User: The target is a protein-lysine N-methyltransferase from Pelagomonadales.

Target sequence: MSALDNNANDSDSSDGVPEIGLDALRPEALAALLSVKQARETASMDTTALPDDFGMSQFWYTDACADALAAAVRDRGRVAVVSCPTAHRALCRAGDGESVLFEFDARCGVNLGDRFCRYDFTEDFHTKIPSHFEGSFDVVVLDPPYVSRDCLEAFWSFAAWLSRGAAAKVVLTSVVNRPWLRADWGLALTDFELRFTSKLCTPLRAFTDCEEVAKRLGGFAPPED

Starting minibinder: SWLKELLKNPTKEEKQVLELISKVLTGEIRPRYLFAQLEKKDPEKAKFFKKAFFAIYEEIKKN

Structure prediction before any mutation:
Amino acid sequence: MSALDNNANDSDSSDGVPEIGLDALRPEALAALLSVKQARETASMDTTALPDDFGMSQFWYTDACADALAAAVRDRGRVAVVSCPTAHRALCRAGDGESVLFEFDARCGVNLGDRFCRYDFTEDFHTKIPSHFEGSFDVVVLDPPYVSRDCLEAFWSFAAWLSRGAAAKVVLTSVVNRPWLRADWGLALTDFELRFTSKLCTPLRAFTDCEEVAKRLGGFAPPED
Amino acid sequence: SWLKELLKNPTKEEKQVLELISKVLTGEIRPRYLFAQLEKKDPEKAKFFKKAFFAIYEEIKKN
């Protein structure tokens, strides 16, 4: 039961609301803030990963995590990487020249040429994405920005359109989606955890329908009841 | 302080930003996408979000 010890105040005695009056935040967000503090106290959490530009860098996956994800999906044909510039960079570092990044933020596409395509999941991809990408990919990695099923469904629809036949799918999302991802899309949770460079964010999990990709990501997690 | 006053008496727009911060902290929204969207659609709200989020984080870091 650790609290905000360096304030020398009452935050030690319970789940501890911080002294700064965070009652405008929902209880779940407050709990998340307190869990970050606890992680810092039990591990060397250095917050130098929060740069002043507050750009995209503090919310990237770690290089080790991105390299592992790239290793799991490479050498299985052509890879579409949707909304995960860190994984695409890792594929490029590993020597891949065929993968394409589909991403909302055009800044991520600088120097990628035709290996970048701007993608906004709120728009109709049939009218916005060049048709030569249809059916062109053997693996699709999806990193949807919202935990909601509506967002995942938009991404899934796009993945189906990109897929050459029965392309392998990898979905990076919250474990809260586990039951319906398995039941409805055949996506099983792996033992792989994705971690951001900032420790403010809860690690995400990787789901796949491909046994070989799952093995490279540490295997499938045990079944839940 | 500025953060204390913000949290005590937020305006309606400020409360909306605090709710977005809450969603980022709970993992409901990926911050990278949110920041890119806000910077494009409403740069002033993005600046305020960044300032408030960083201030909350620094306050937590002190404890």
């Amino acid at each position: 039961m650790s609290a905000l010890d360096n304030n020398a105040n009452d935050s030690d005695s319970s789940d501890g609301v911080p002294e700064i009056g965070l009652d405008a935040l929902r209880p779940e967000a407050l709990a998340a803030l307190l869990s970050v503090k606890q992680a810092r106290e039990t591990a060397s959490m250095d917050t130098t990963a929060l740069p002043d530009d507050f750009g995209m860098s503090q919310f990237w996956y770690t290089d080790a995590c991105a390299d592992a994800l790239a290793a799991a999906v490479r050498d299985r044909g052509r890879v579409a990487v949707v909304s995960c510039p860190t994984a695409h960079r890792a594929l490029c570092r590993a020597g891949d020249g065929e993968s394409v990044l589909f991403e909302f933020d055009a800044r991520c596409g600088v120097n990628l040429g035709d290996r970048f395509c701007r993608y906004d999941f709120t728009e109709d991809f049939h009218t916005k994405i060049p048709s030569h990408f249809e059916g062109s990919f053997d693996v699709v990695v999806l990193d949807p920005p919202y935990v909601s099923r509506d967002c995942l469904e938009a991404f899934w629809s796009f993945a189906a359109w990109l897929s050459r036949g029965a392309a392998a799918k990898v979905v990076l999302t919250s474990v809260v989606n586990r039951p319906w991802l398995r039941a409805d899309w055949g996506l099983a949770l792996t033992d792989f955890e994705l971690r951001f460079t900032s420790k403010l964010c809860t690690p995400l999990r990787a789901f796949t329908d491909c046994e070989e990709v799952a093995k490279r990501l540490g295997g499938f997690a045990p079944p839940e009841d | 302080s500025w953060l204390k006053e913000l949290l005590k008496n937020p305006t309606k727009e400020e409360k909306q930003v605090l709710e977005l911060i809450s969603k980022v902290l709970t993992g409901e929204i990926r911050p990278r996408y949110l920041f890119a969207q806000l910077e494009k659609k409403d740069p002033e709200k993005a600046k305020f979000f960044k300032k408030a989020f960083f201030a909350i984080y620094e306050e937590i870091k002190k404890n």

How does it sit?

Reply: All structures and outcomes here come from computation, not experiment. The binder's loop at E28 to R30 hydrogen-bonds to the target's backbone around P144 to V147. The binder's third helix lies against the target's F54, F59 and F104, its second meets A29 and L33, and its fourth reaches L200.

User: What does R32S do?

Reply: It gives a poorer predicted binder. In the binder's third helix, R32 forms a salt bridge with the target's E103, hydrogen-bonds to the S83 backbone and rests on P85. Serine, short and uncharged, only grazes the target's M56 and W60, and the pose shifts.

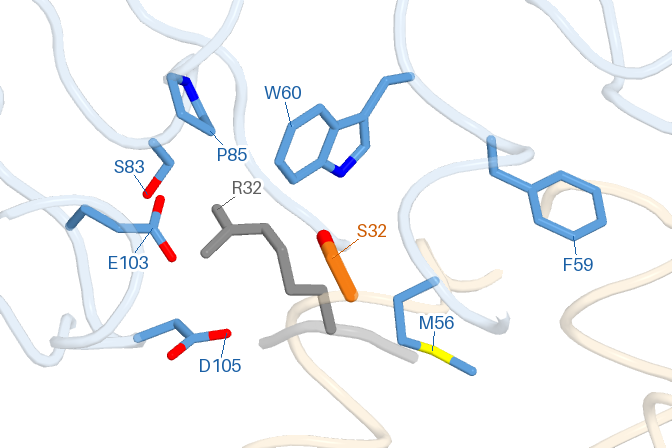
R32S near the target's S83, P85 and E103, with the old side chain gray, the new one orange and target residues blue. The close-ups each come from a single predicted structure, whose polar contacts are dashed; the text follows the consensus of the predictions, so the two can differ.

User: And R32W?

Reply: This is also a poorer predicted binder than the parent. Tryptophan packs against the target's M56 and W60, but that apparently cannot replace arginine's salt bridge and hydrogen bond.

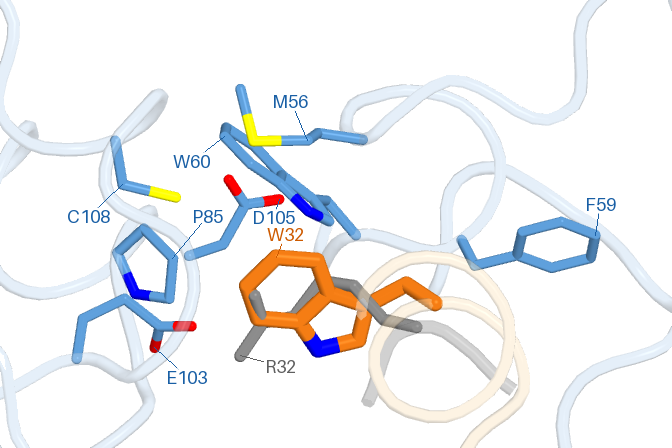
R32W with the target's M56, W60 and E103.

User: What about F53W?

Reply: The design is a poorer predicted binder. F53, in the binder's fourth helix, sits against the target's F54, F59 and L200. Tryptophan keeps the latter two, but it and the binder's F35 and K50 all lose their packing with the target's F54. The larger ring may crowd this cluster.

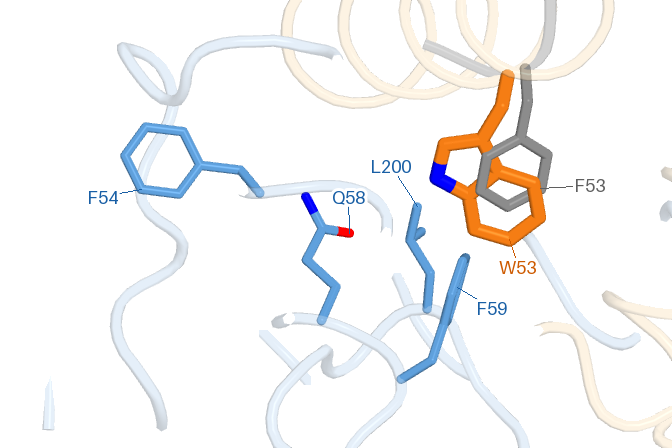
F53W with the target's F54, F59 and L200.

User: How does R30V+F54A+K62F fare?

Reply: It is a far poorer predicted binder, with no reliable pose. The binder's F54 and K62 hardly contact the target, whereas R30 pairs with the target's D143 and hydrogen-bonds to the backbone of P144, P145 and L172. That makes R30V the likeliest cause, though it is not isolated.

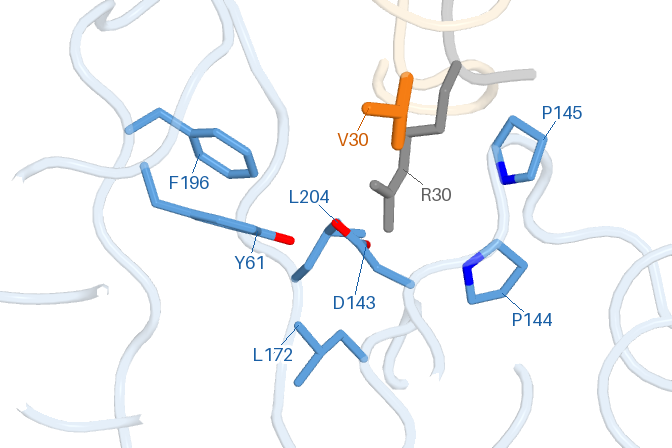
R30V with the target's D143, P144, P145 and L172.

User: And R32D+K50E+K62N?

Reply: The result is a much poorer predicted binder that cannot be placed with confidence. R32D puts a negative charge where arginine pairs with the target's E103. K50E reverses a charge beside the target's acidic D52 and D53, while K62N alters a marginal contact. Repulsion is plausible, but the effects cannot be separated.

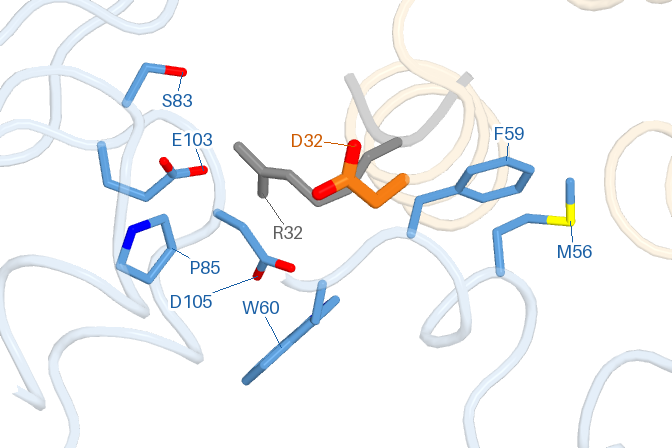
R32D with the target's S83, P85 and E103.

User: What happens with R32H?

Reply: Histidine makes a poorer predicted binder. It leans on the target's W60 but loses S83, P85 and E103. Like serine and tryptophan, it lacks arginine's long, positively charged arm, which is probably what this site favors.

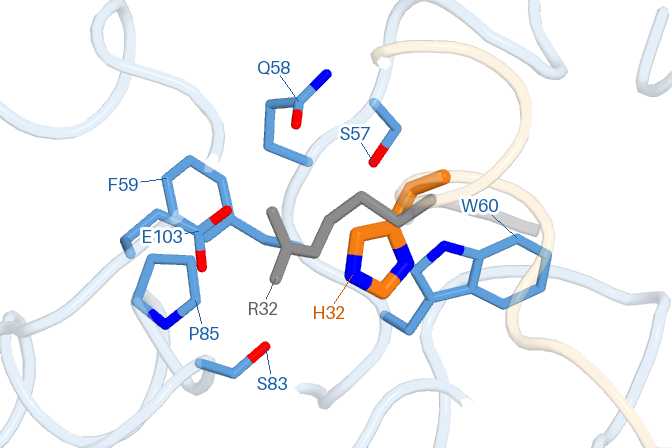
R32H with the target's W60, S83 and E103.

User: What about R30W?

Reply: This design is a far poorer predicted binder, and no dependable pose emerges. A bulky, neutral ring cannot form the salt bridge to the target's D143 and may not fit where the slender arginine does.

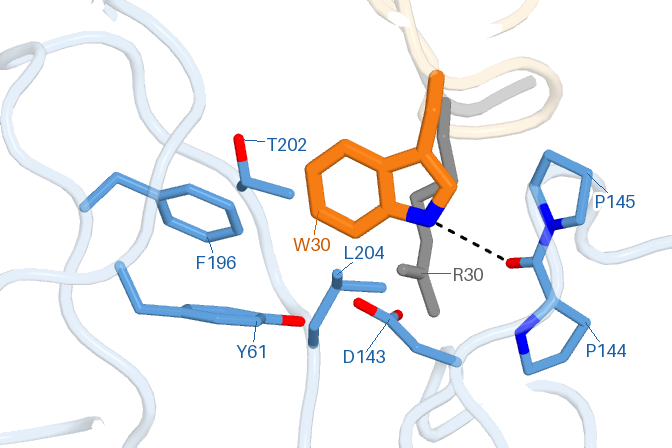
R30W with the target's D143, P145 and L204.

User: And Q37L?

Reply: It is a better predicted binder and becomes the parent. Glutamine in the binder's third helix only brushes the target's F104 and Y146. Leucine packs against F104, probably because a nonpolar side chain suits that aromatic surface. The binder's F35 also gains contact with the target's G55.

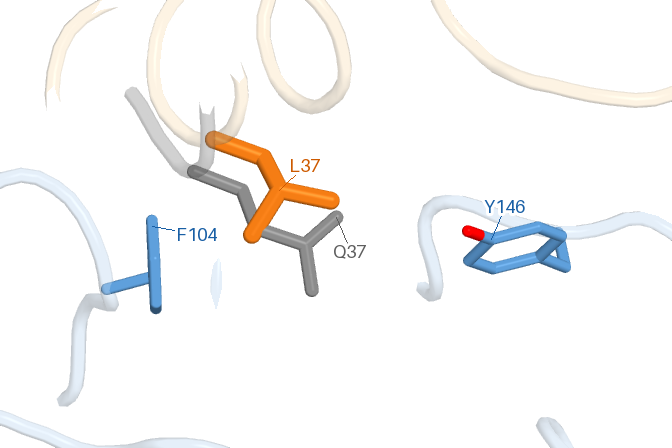
Q37L with the target's F104 and Y146.

User: What does K8L+Y33F+A36N do?

Reply: Together they make a much poorer predicted binder. The binder's L8 finds the target's L34, and N36 hydrogen-bonds to the target's D105 and R107. However, positions 33 and 36 both lose the target's F104, and the pose shifts. Uncovering that ring may outweigh the new contacts, though no single edit can be blamed.

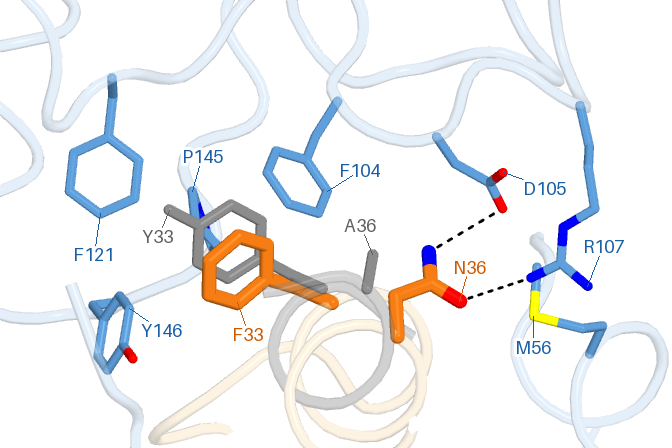
Y33F and A36N with the target's F104, D105, R107 and Y146.

User: How about R30N+P31L+R32N?

Reply: That is a far poorer predicted binder, lacking any trustworthy pose. It removes the arginines that pair with the target's D143 and E103, along with the proline resting on the target's F59. Losing both salt bridges is a likely explanation, and the proline's share is unknown.

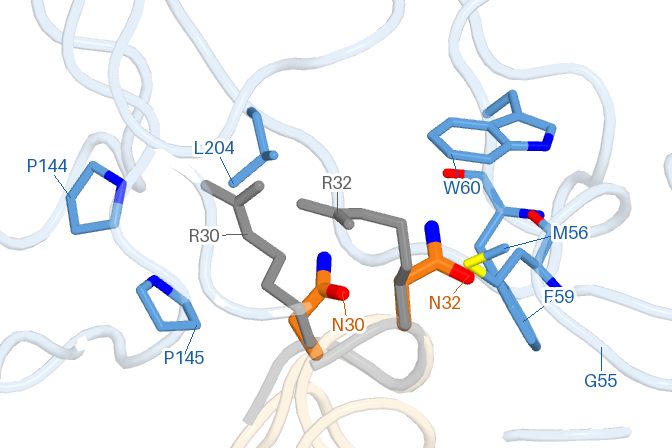
R30N and R32N laid onto the parent's pose, near the target's F59, W60 and P145.

User: And L25I+F35Y+Y57E?

Reply: This combination is a better predicted binder, so all three edits carry forward. The pose shifts, and I25 in the binder's second helix keeps the target's A29 and L33 while its backbone hydrogen-bonds to T202. Position 35 moves from the target's F54 and G55 to F59. Position 57 gives up the target's R40, hydrogen-bonding instead to Q58 and S198 and packing against L200. The binder's P31 also gains the target's F196. A closer fit along this stretch may explain the gain, but the credit belongs to the set.

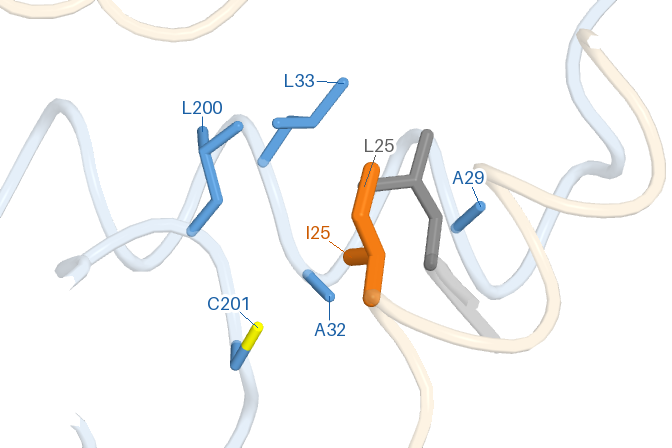
L25I with the target's A29, L33 and L200.

User: What about K23A?

Reply: It is a comparable predicted binder, and the parent stays. Position 23, in the binder's second helix, only skims the target's R26 with either side chain. The binder's K50 loses a hydrogen bond to the target's F54 backbone without evident cost.

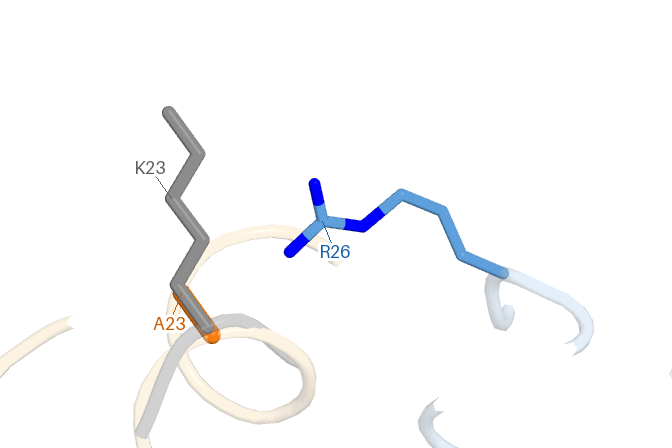
K23A with the target's R26.

User: And R30E?

Reply: Glutamate yields a poorer predicted binder. It keeps the parent's hydrogen bonds to the target's Y61 and P145, but loses those to the P144 and L172 backbone, and the pose shifts. The salt bridge with the target's D143 becomes a meeting of like charges, which is probably unfavorable.

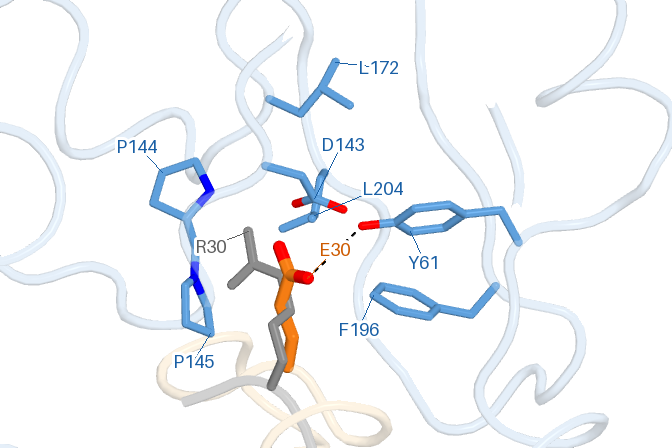
R30E with the target's Y61, D143 and P145.

User: How does R30Y fare?

Reply: It is a far poorer predicted binder. Tyrosine keeps the hydrogen bonds to the target's backbone and even makes one to D143, but loses the salt bridge and the bond to Y61. The missing charge may matter, although the contacts do not explain why it fares worse than glutamate.

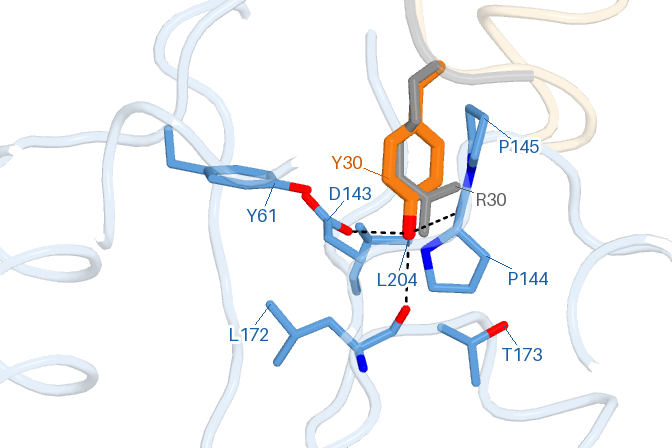
R30Y with the target's Y61, D143, P144 and L172.

User: What does K23Q do?

Reply: The design is about as good a predicted binder as the parent, which is retained. Like lysine and alanine, glutamine scarcely meets the target's R26, so this position seems to contribute little.

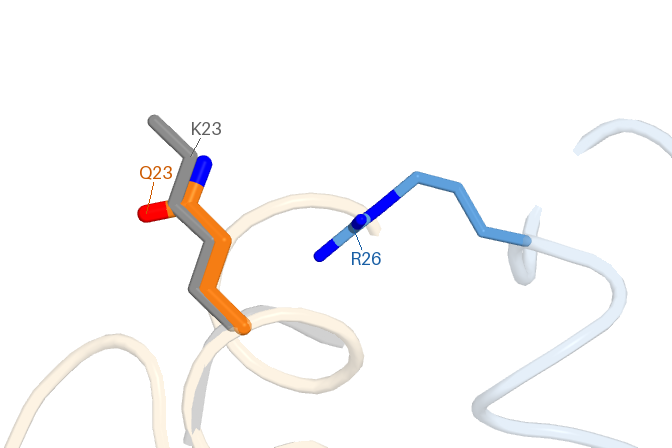
K23Q with the target's R26.

User: And G27V+P31I+R32G?

Reply: These give a much poorer predicted binder in a different pose. The binder's V27 reaches the target's L204, while I31 trades the target's F59 and F196 for F54. G32 has no side chain to hold the target's S83, P85 or E103. That loss fits the earlier R32 edits, but replacing glycine and proline may also reshape the binder's turn.

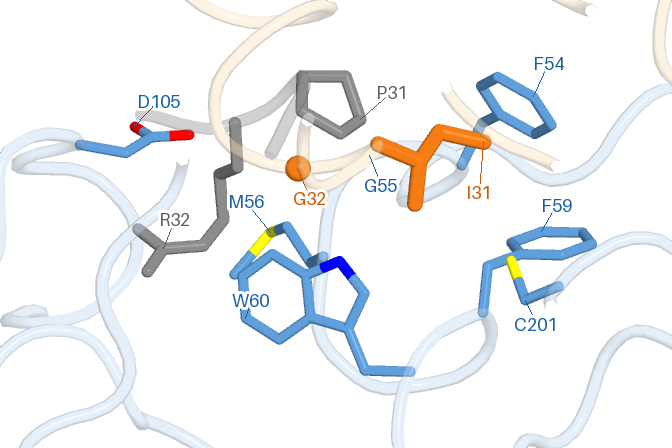
P31I and R32G with the target's F54, F59 and W60.

User: What about I29Y+P31M+K61E?

Reply: It is a far poorer predicted binder. The binder's Y29 keeps the target's Y146 and adds P18, M31 keeps F59 but loses F196, and E61 leaves R40. The pose shifts, and the binder's E19 loses its salt bridge to the target's R26, while E59 gains one to K37. Losing the rigid proline may contribute, but the cause is unresolved.

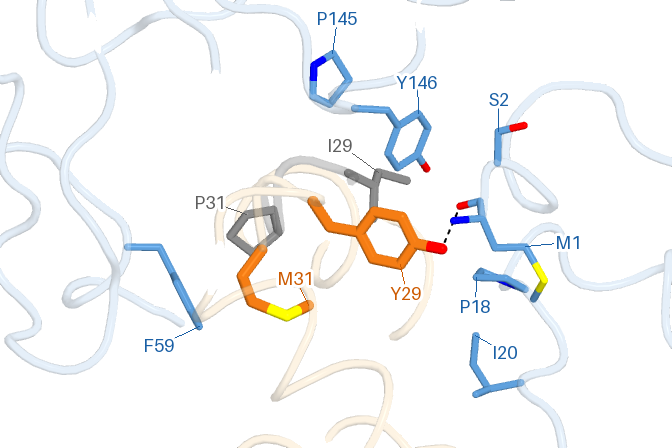
I29Y and P31M with the target's P18, F59 and Y146.

User: Which design comes out best overall?

Reply: The one carrying L25I+F35Y+Q37L+Y57E. It is a far better predicted binder than the start, and its interface is modelled with confidence.

Final sequence: SWLKELLKNPTKEEKQVLELISKVITGEIRPRYLYALLEKKDPEKAKFFKKAFFAIEEEIKKN

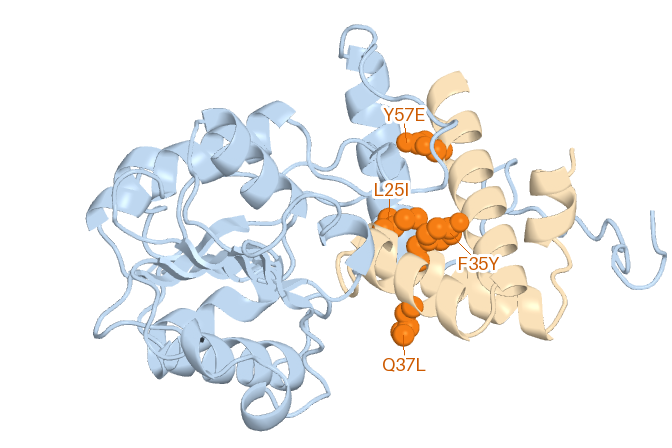
The final complex, with the target pale blue, the binder pale orange and side chains that differ from the start as orange spheres.

User: So what does this target want from a binder?

Reply: The predictions favor arginine at binder positions 30 and 32, each pairing with a target acid, D143 and E103 respectively, and hydrogen-bonding to nearby backbone. They favor nonpolar cover for the target's F104, where L37 joins the binder's Y33 and A36. Around the target's F59 and L200, they prefer phenylalanine to tryptophan at binder position 53. I25, Y35 and E57 are favored as a group, and P31 looks worth keeping, although it only changes alongside other edits. Binder position 23 tolerates both substitutions tried.

The predictions argue against replacing either arginine, especially with an aromatic ring at 30, and against judging an edit by its new contacts alone, since several poorer designs gain some.